Designing a minibinder against a putative vacuolar proton ATPase

The target is a putative eukaryotic vacuolar proton ATPase, possibly just one domain of it.

Target sequence: MSKYTGIGIGIDLGTTYSCVGIWENDRVEIIANDQGNRTTPSYVAFTDTERLIGDAAKNQIGMNVKNTVFDAKRMIGRRFSDPTIQKDMKHWSFKVVDDGHDKPIIEVEYKGEIKRFTPEEISSMVLTKMKETAETFIGKEVKNAVITCPAYFNDSQRQATKDAGTLQE

Starting binder: MKTYEVTIIARTPPGASRIEEFRKGAEEVFKAQESLGLAPDDVKVAVFSIDPKTARIDEDGNVLRDVDADIVER

Computed backbone of the complex, before any changes:
């Protein structure tokens, strides 16, 4: 059952940029994304035809201000009433609302419809992009990841980060 | 398959590359998992922390790495 096999990857889920590395031969090696960059913007954009993640999302924000989501890490594991959320909402171009249980929900227009996503779901999309970057490099499916969180995160924020990782497997 | 939560606090000096801090931290997590007999396939998701602001430096200017692991089976 338990075997010392499998492919491990590490993902740095940053507020602004994310990074992925592969554990092999007692080392972690950083993997460049499909644009040749060692970091990927922690951005998700929703358009009338598609969903964009990373470089593509950030590059088009000027034409899609209201539906390009960033800073999900600042929301993860927090309550909607949290002073940090309320302060940051003044600077976000995308809409954040209360889900009815004091949890932040991001509201965007996607393919002509209003869609709602939790911060964990947005972060999961970024994590999936990082996982795909690693899979393309390795040529194999990756099912296991270690994910960063800030040392100052409380238990709720750490659990929410872990949940983001499990949503996309 | 079990899910583990691992908290590691890696300490690096101010100005160190974020990518290098991440790379080293991830290596320490995988090494810690290995020392506990956990292969990558045994751990679905683990989280770890990097805190460059708490980095310690000895009298010779060398960075002291202080890694605390907290593994919780879920």

All structures and binding effects here are a model's educated guesses, computed rather than measured.

What does E34K/D41E/V47I do to the starting binder? Its helical E34 sits near the target's like-charged D26, loop residue D41 grazes target T5, G6 and I7, and strand residue V47 rests against target C149, T161 and K162.

Prediction: A gain, making this variant the template. K34 forms a salt bridge with D26, I47 reaches target R158, and E41 only brushes target S2. Replacing repulsion with attraction plausibly helps, but no change is tested alone.

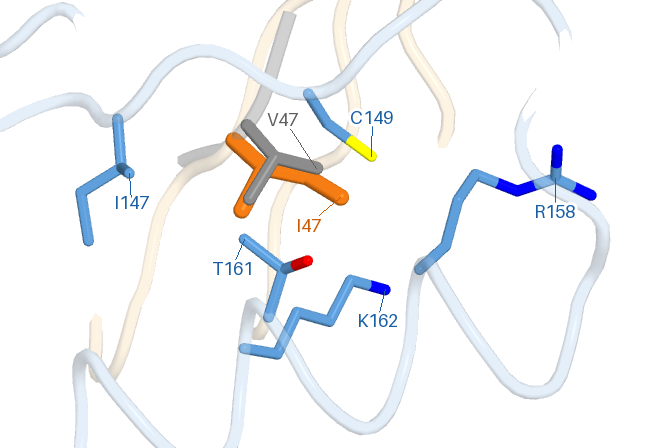
V47I beside target C149, R158 and K162, with the old side chain gray, the new one orange and target residues blue. Each close-up shows one of several predicted models, with close polar atoms joined by dashes; the text goes by what most predictions agree on, which may be fewer bonds.

What about K44P, in a binder loop where the lysine just skims target T166 and E169?

Prediction: The score is about level, and the template stays. P44 makes a backbone hydrogen bond with target A145, to no evident advantage.

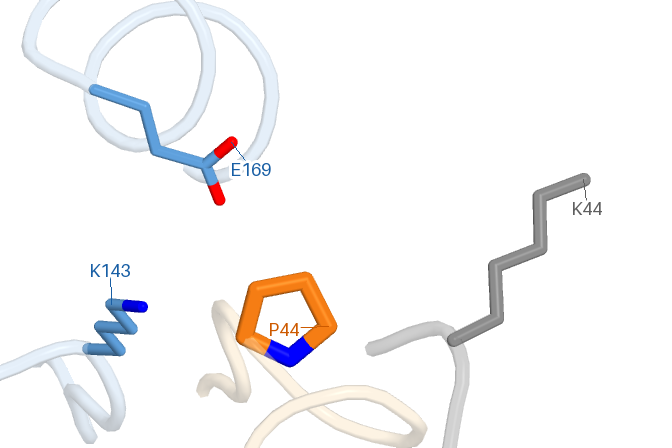
K44P near target K143 and E169, with the old binder overlaid on the new pose.

How does E27D/E41L/D42E fare? The binder's helical E27 lies against target R27 and V28 and hydrogen-bonds to the V28 backbone. In the loop, E41 brushes target S2 and D42 has no lasting partner.

Prediction: The modelled interaction gets weaker. D27 keeps the hydrogen bond but loses R27, while neither loop residue engages the target. Aspartate may be too short, though the loop changes could contribute.

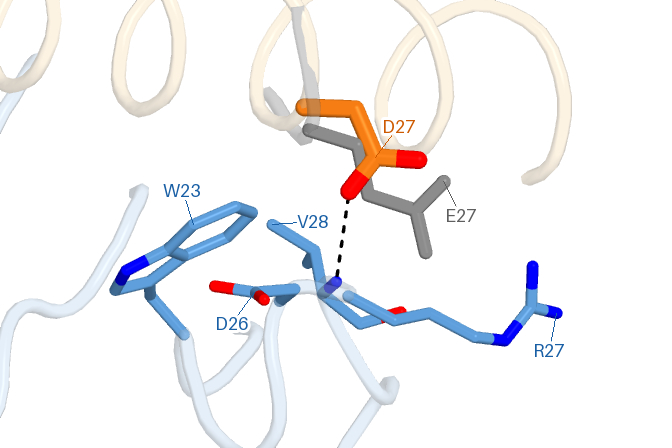
E27D with target W23, D26, R27 and V28.

Suppose the same glutamate, which meets target R27 and V28, undergoes E27V alone. What follows?

Prediction: A large loss, with no reliable placement of the binder. Valine cannot offer a side-chain hydrogen bond and is less suited to a helix; either could matter.

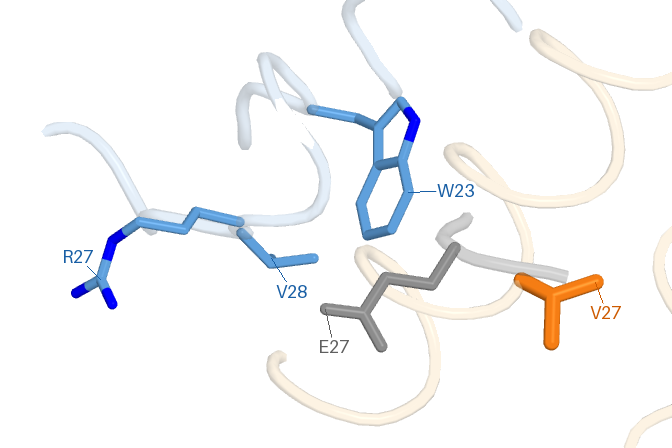
E27V with target W23, R27 and V28.

And E27W, which puts an aromatic ring at that contact with target R27 and V28?

Prediction: This variant is far inferior by the score, and its pose is uncertain too. With both small and large hydrophobic replacements faring badly, the site seems to favor glutamate's reach and hydrogen-bond acceptor.

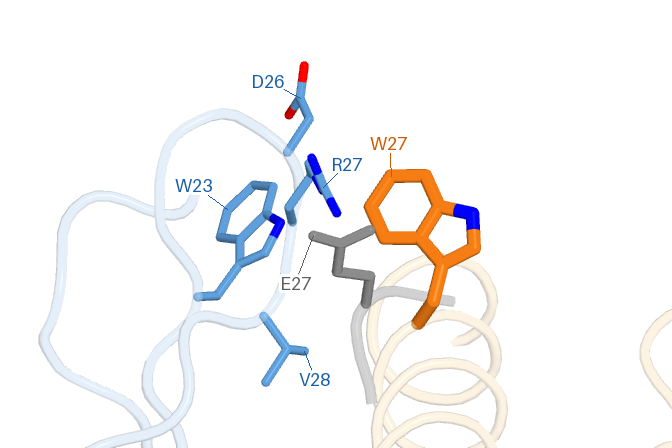
E27W with target W23, D26, R27 and V28.

What happens with I19W, where the binder's helical isoleucine nestles among target C19, I30, R38 and T39?

Prediction: The effect is strongly negative, and the model cannot settle on a pose. Tryptophan is probably too bulky for the space.

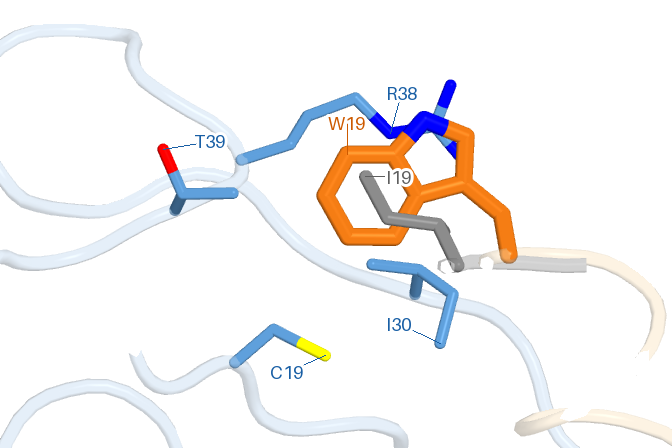
I19W among target C19, I30, R38 and T39.

What does K34R do, given the binder lysine's salt bridge with target D26?

Prediction: Essentially no difference, so K34 stays. Arginine keeps the bridge and adds contacts with target Y4 and W23, suggesting that the charge counts for more than the extra surface.

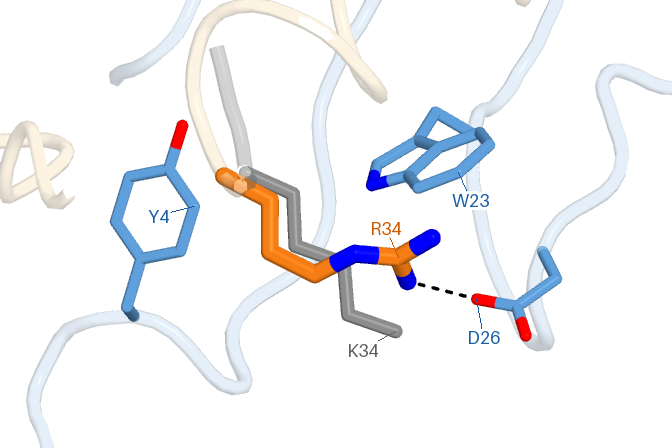
K34R with target Y4, W23 and D26.

How about E5Y/R18E/I19T? E5, on the binder's first strand, forms a salt bridge with target K162. On the helix, R18 pairs with target D12, and I19 touches target C19, I30, R38 and T39.

Prediction: The variant is less likely to bind, by the model. Y5 hydrogen-bonds to K162, but E18 has no steady partner and T19 retains only I30. Lost salt bridges and thinner packing may share the blame.

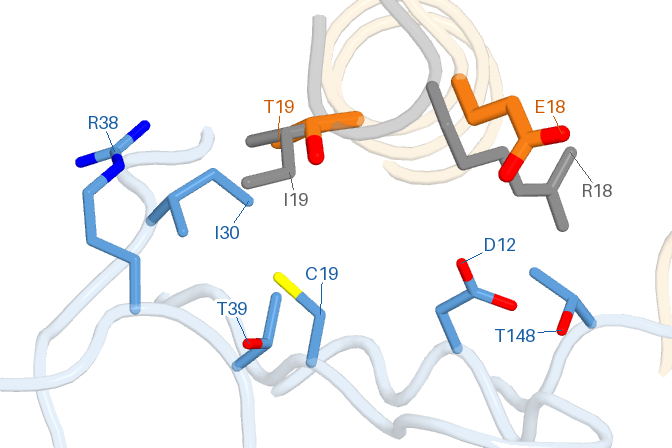
I19T and R18E with target D12, C19, I30, R38 and T39.

What if R18H alone alters the binder's salt bridge to target D12?

Prediction: A loss. H18 still hydrogen-bonds to D12, but a shorter, mostly neutral side chain is presumably a poor substitute for a charged partner.

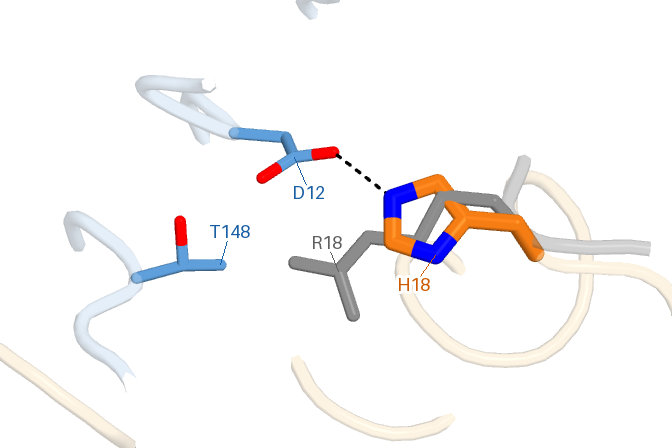
R18H with target D12 and T148.

What comes of F22H? This phenylalanine on the binder's helix covers target G10, I11, D12, C19, V20, I30 and T148.

Prediction: The modelled interaction gets much weaker, with no dependable pose. Histidine's smaller, polar ring probably suits this largely nonpolar patch badly.

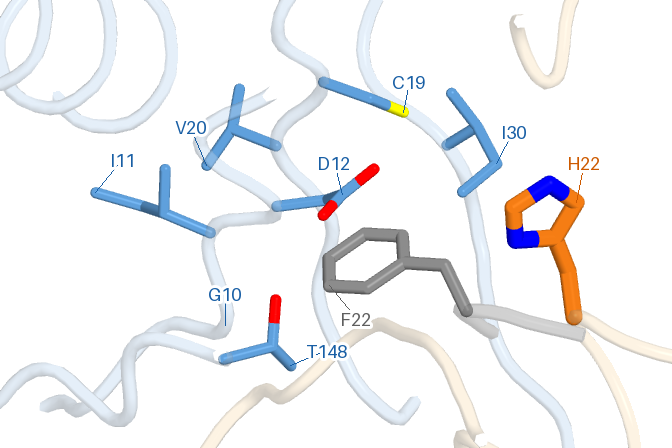
F22H over target G10, I11, D12, C19, V20, I30 and T148.

Now take F30L, two turns along the helix, where the binder's ring meets target G8, I9, G10, W23, N144 and V146. How does it compare?

Prediction: It is far inferior by the score. L30 keeps only W23 and V146. Glycines leave the target's strand exposed, and a broad, flat ring likely covers it better than leucine can.

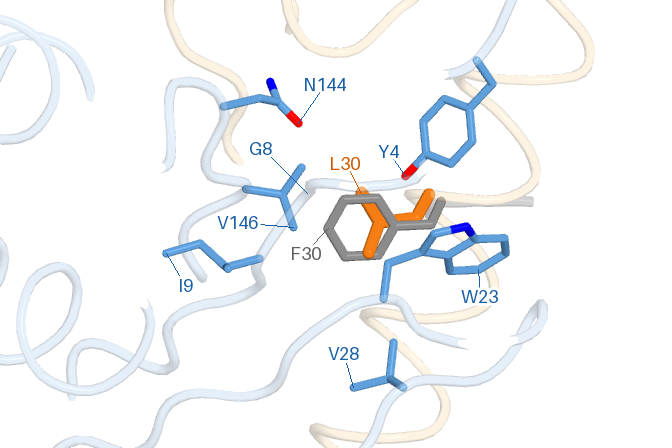
F30L with target G8, I9, W23, N144 and V146.

What about R18E/V29I/K31I, all on the binder's helix? R18 pairs with target D12, V29 touches target V146, and K31 leans on target W23.

Prediction: A large loss, and the binder's position becomes uncertain. An acid facing D12 is a plausible cause, consistent with the other changes at position 18, but the two isoleucines cannot be cleared.

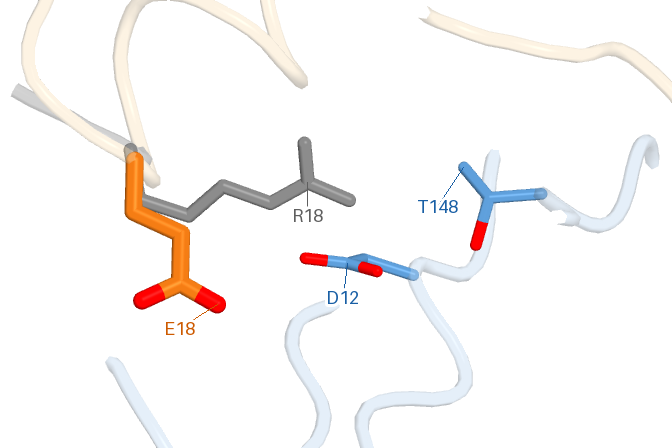
R18E with target D12 and T148.

How does F30I fare in place of the ring spanning target G8 to G10, W23, N144 and V146?

Prediction: The effect is sharply negative, with no trustworthy pose. As with leucine, hydrophobicity alone seems insufficient without the ring's size and shape.

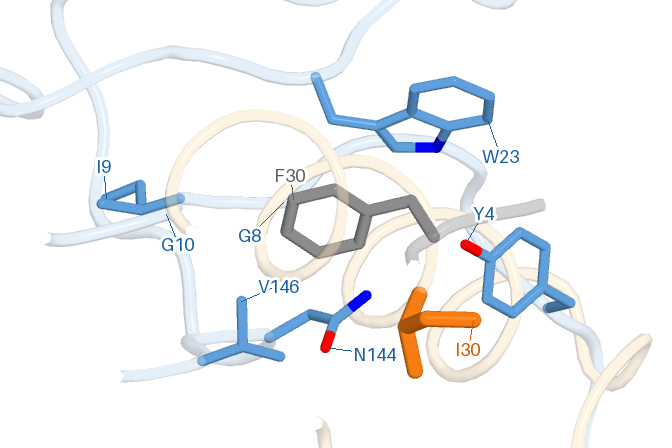
F30I laid onto the earlier design's pose, with target G8, I9, G10, W23 and V146.

What does D42N do, at a binder loop position that makes no persistent contact with the target?

Prediction: A large gain, and this variant becomes the template. N42 has no steady partner either, so the contacts do not explain the result. Removing a charge might alter the loop's preferred shape, but that is conjecture.

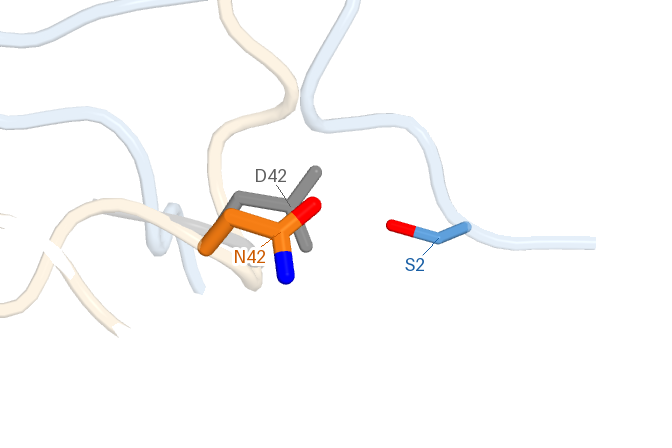
D42N with target S2.

With N42 in place, what does K44P do? The binder's lysine now only grazes target T166.

Prediction: This variant is much less likely to bind, by the model. P44 again makes a backbone hydrogen bond with target A145, but binder E5, T7 and V45 all lose touch with target K162. Proline may shift the neighboring strands in this setting; a change that is neutral in one template need not be in another.

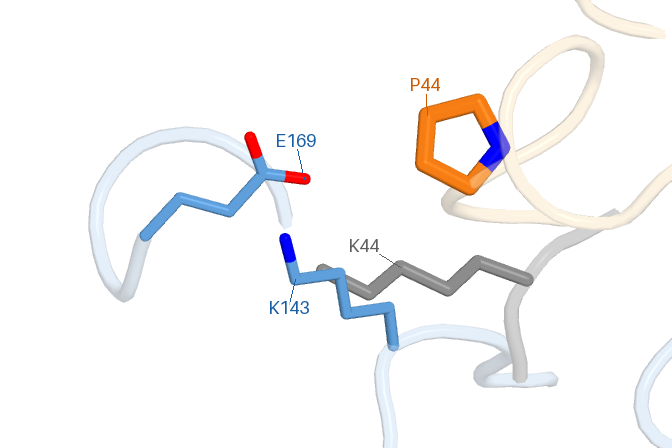
K44P near target K143 and E169, with the old binder superimposed on the new pose.

What results from F22L/P40L/V45L? Binder F22 covers the patch around target G10, C19 and I30, loop residue P40 touches target Y4 and N144, and strand residue V45 meets target K162 and G165.

Prediction: The modelled interaction is far weaker, and no convincing pose emerges. Losing the phenyl ring could be enough, in line with F22H, although the three effects cannot be separated.

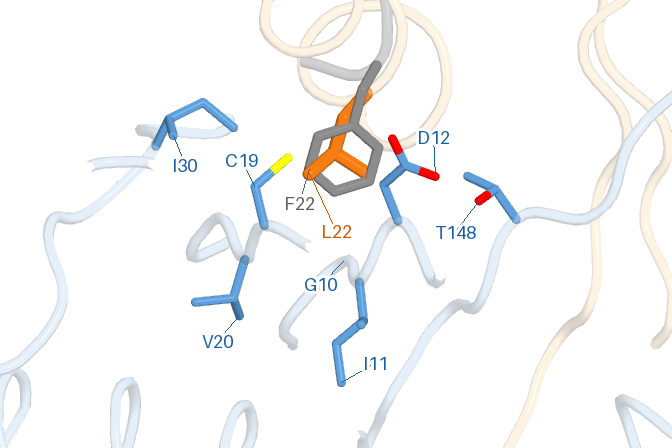
F22L with target G10, I11, D12, C19, V20, I30 and T148.

The best design overall carries E34K/D41E/D42N/V47I. It is far superior to the start by the score, and its interface is predicted with confidence.

Final binder: MKTYEVTIIARTPPGASRIEEFRKGAEEVFKAQKSLGLAPENVKVAIFSIDPKTARIDEDGNVLRDVDADIVER

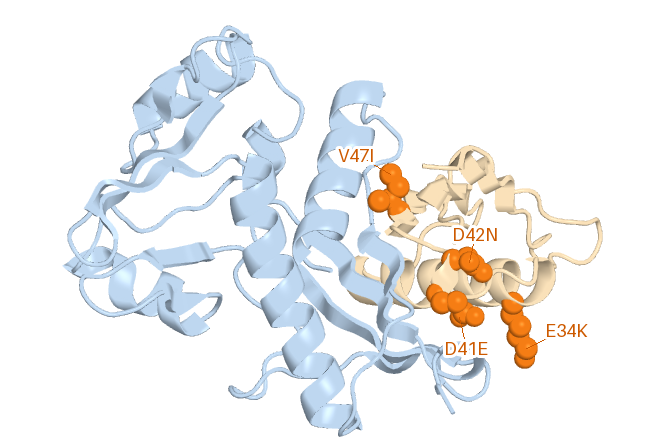
The final complex, with the target pale blue, the binder pale orange and side chains that differ from the start as orange spheres.

So what does this target want from a binder? The predictions favor a helix laying two phenylalanines, F22 and F30, across the target's strands, with the medium-sized hydrophobic I19 beside them. Around this core they favor well-matched polar groups: binder R18 for target D12, E27 for the target's V28 backbone, and lysine or arginine at binder position 34 for target D26.

The binder's second strand pairs with the target's backbone at I147 and C149 through A46 and F48, while I47 lies against target C149, R158, T161 and K162, though none of these binder residues is tested alone. In the preceding loop, asparagine is favored over aspartate at position 42, for reasons the contacts leave open.

The predictions argue against smaller or polar replacements for the two phenylalanines, tryptophan at binder position 19, hydrophobic residues at 27, loss of the positive charge at 18, and proline at 44 once N42 is present.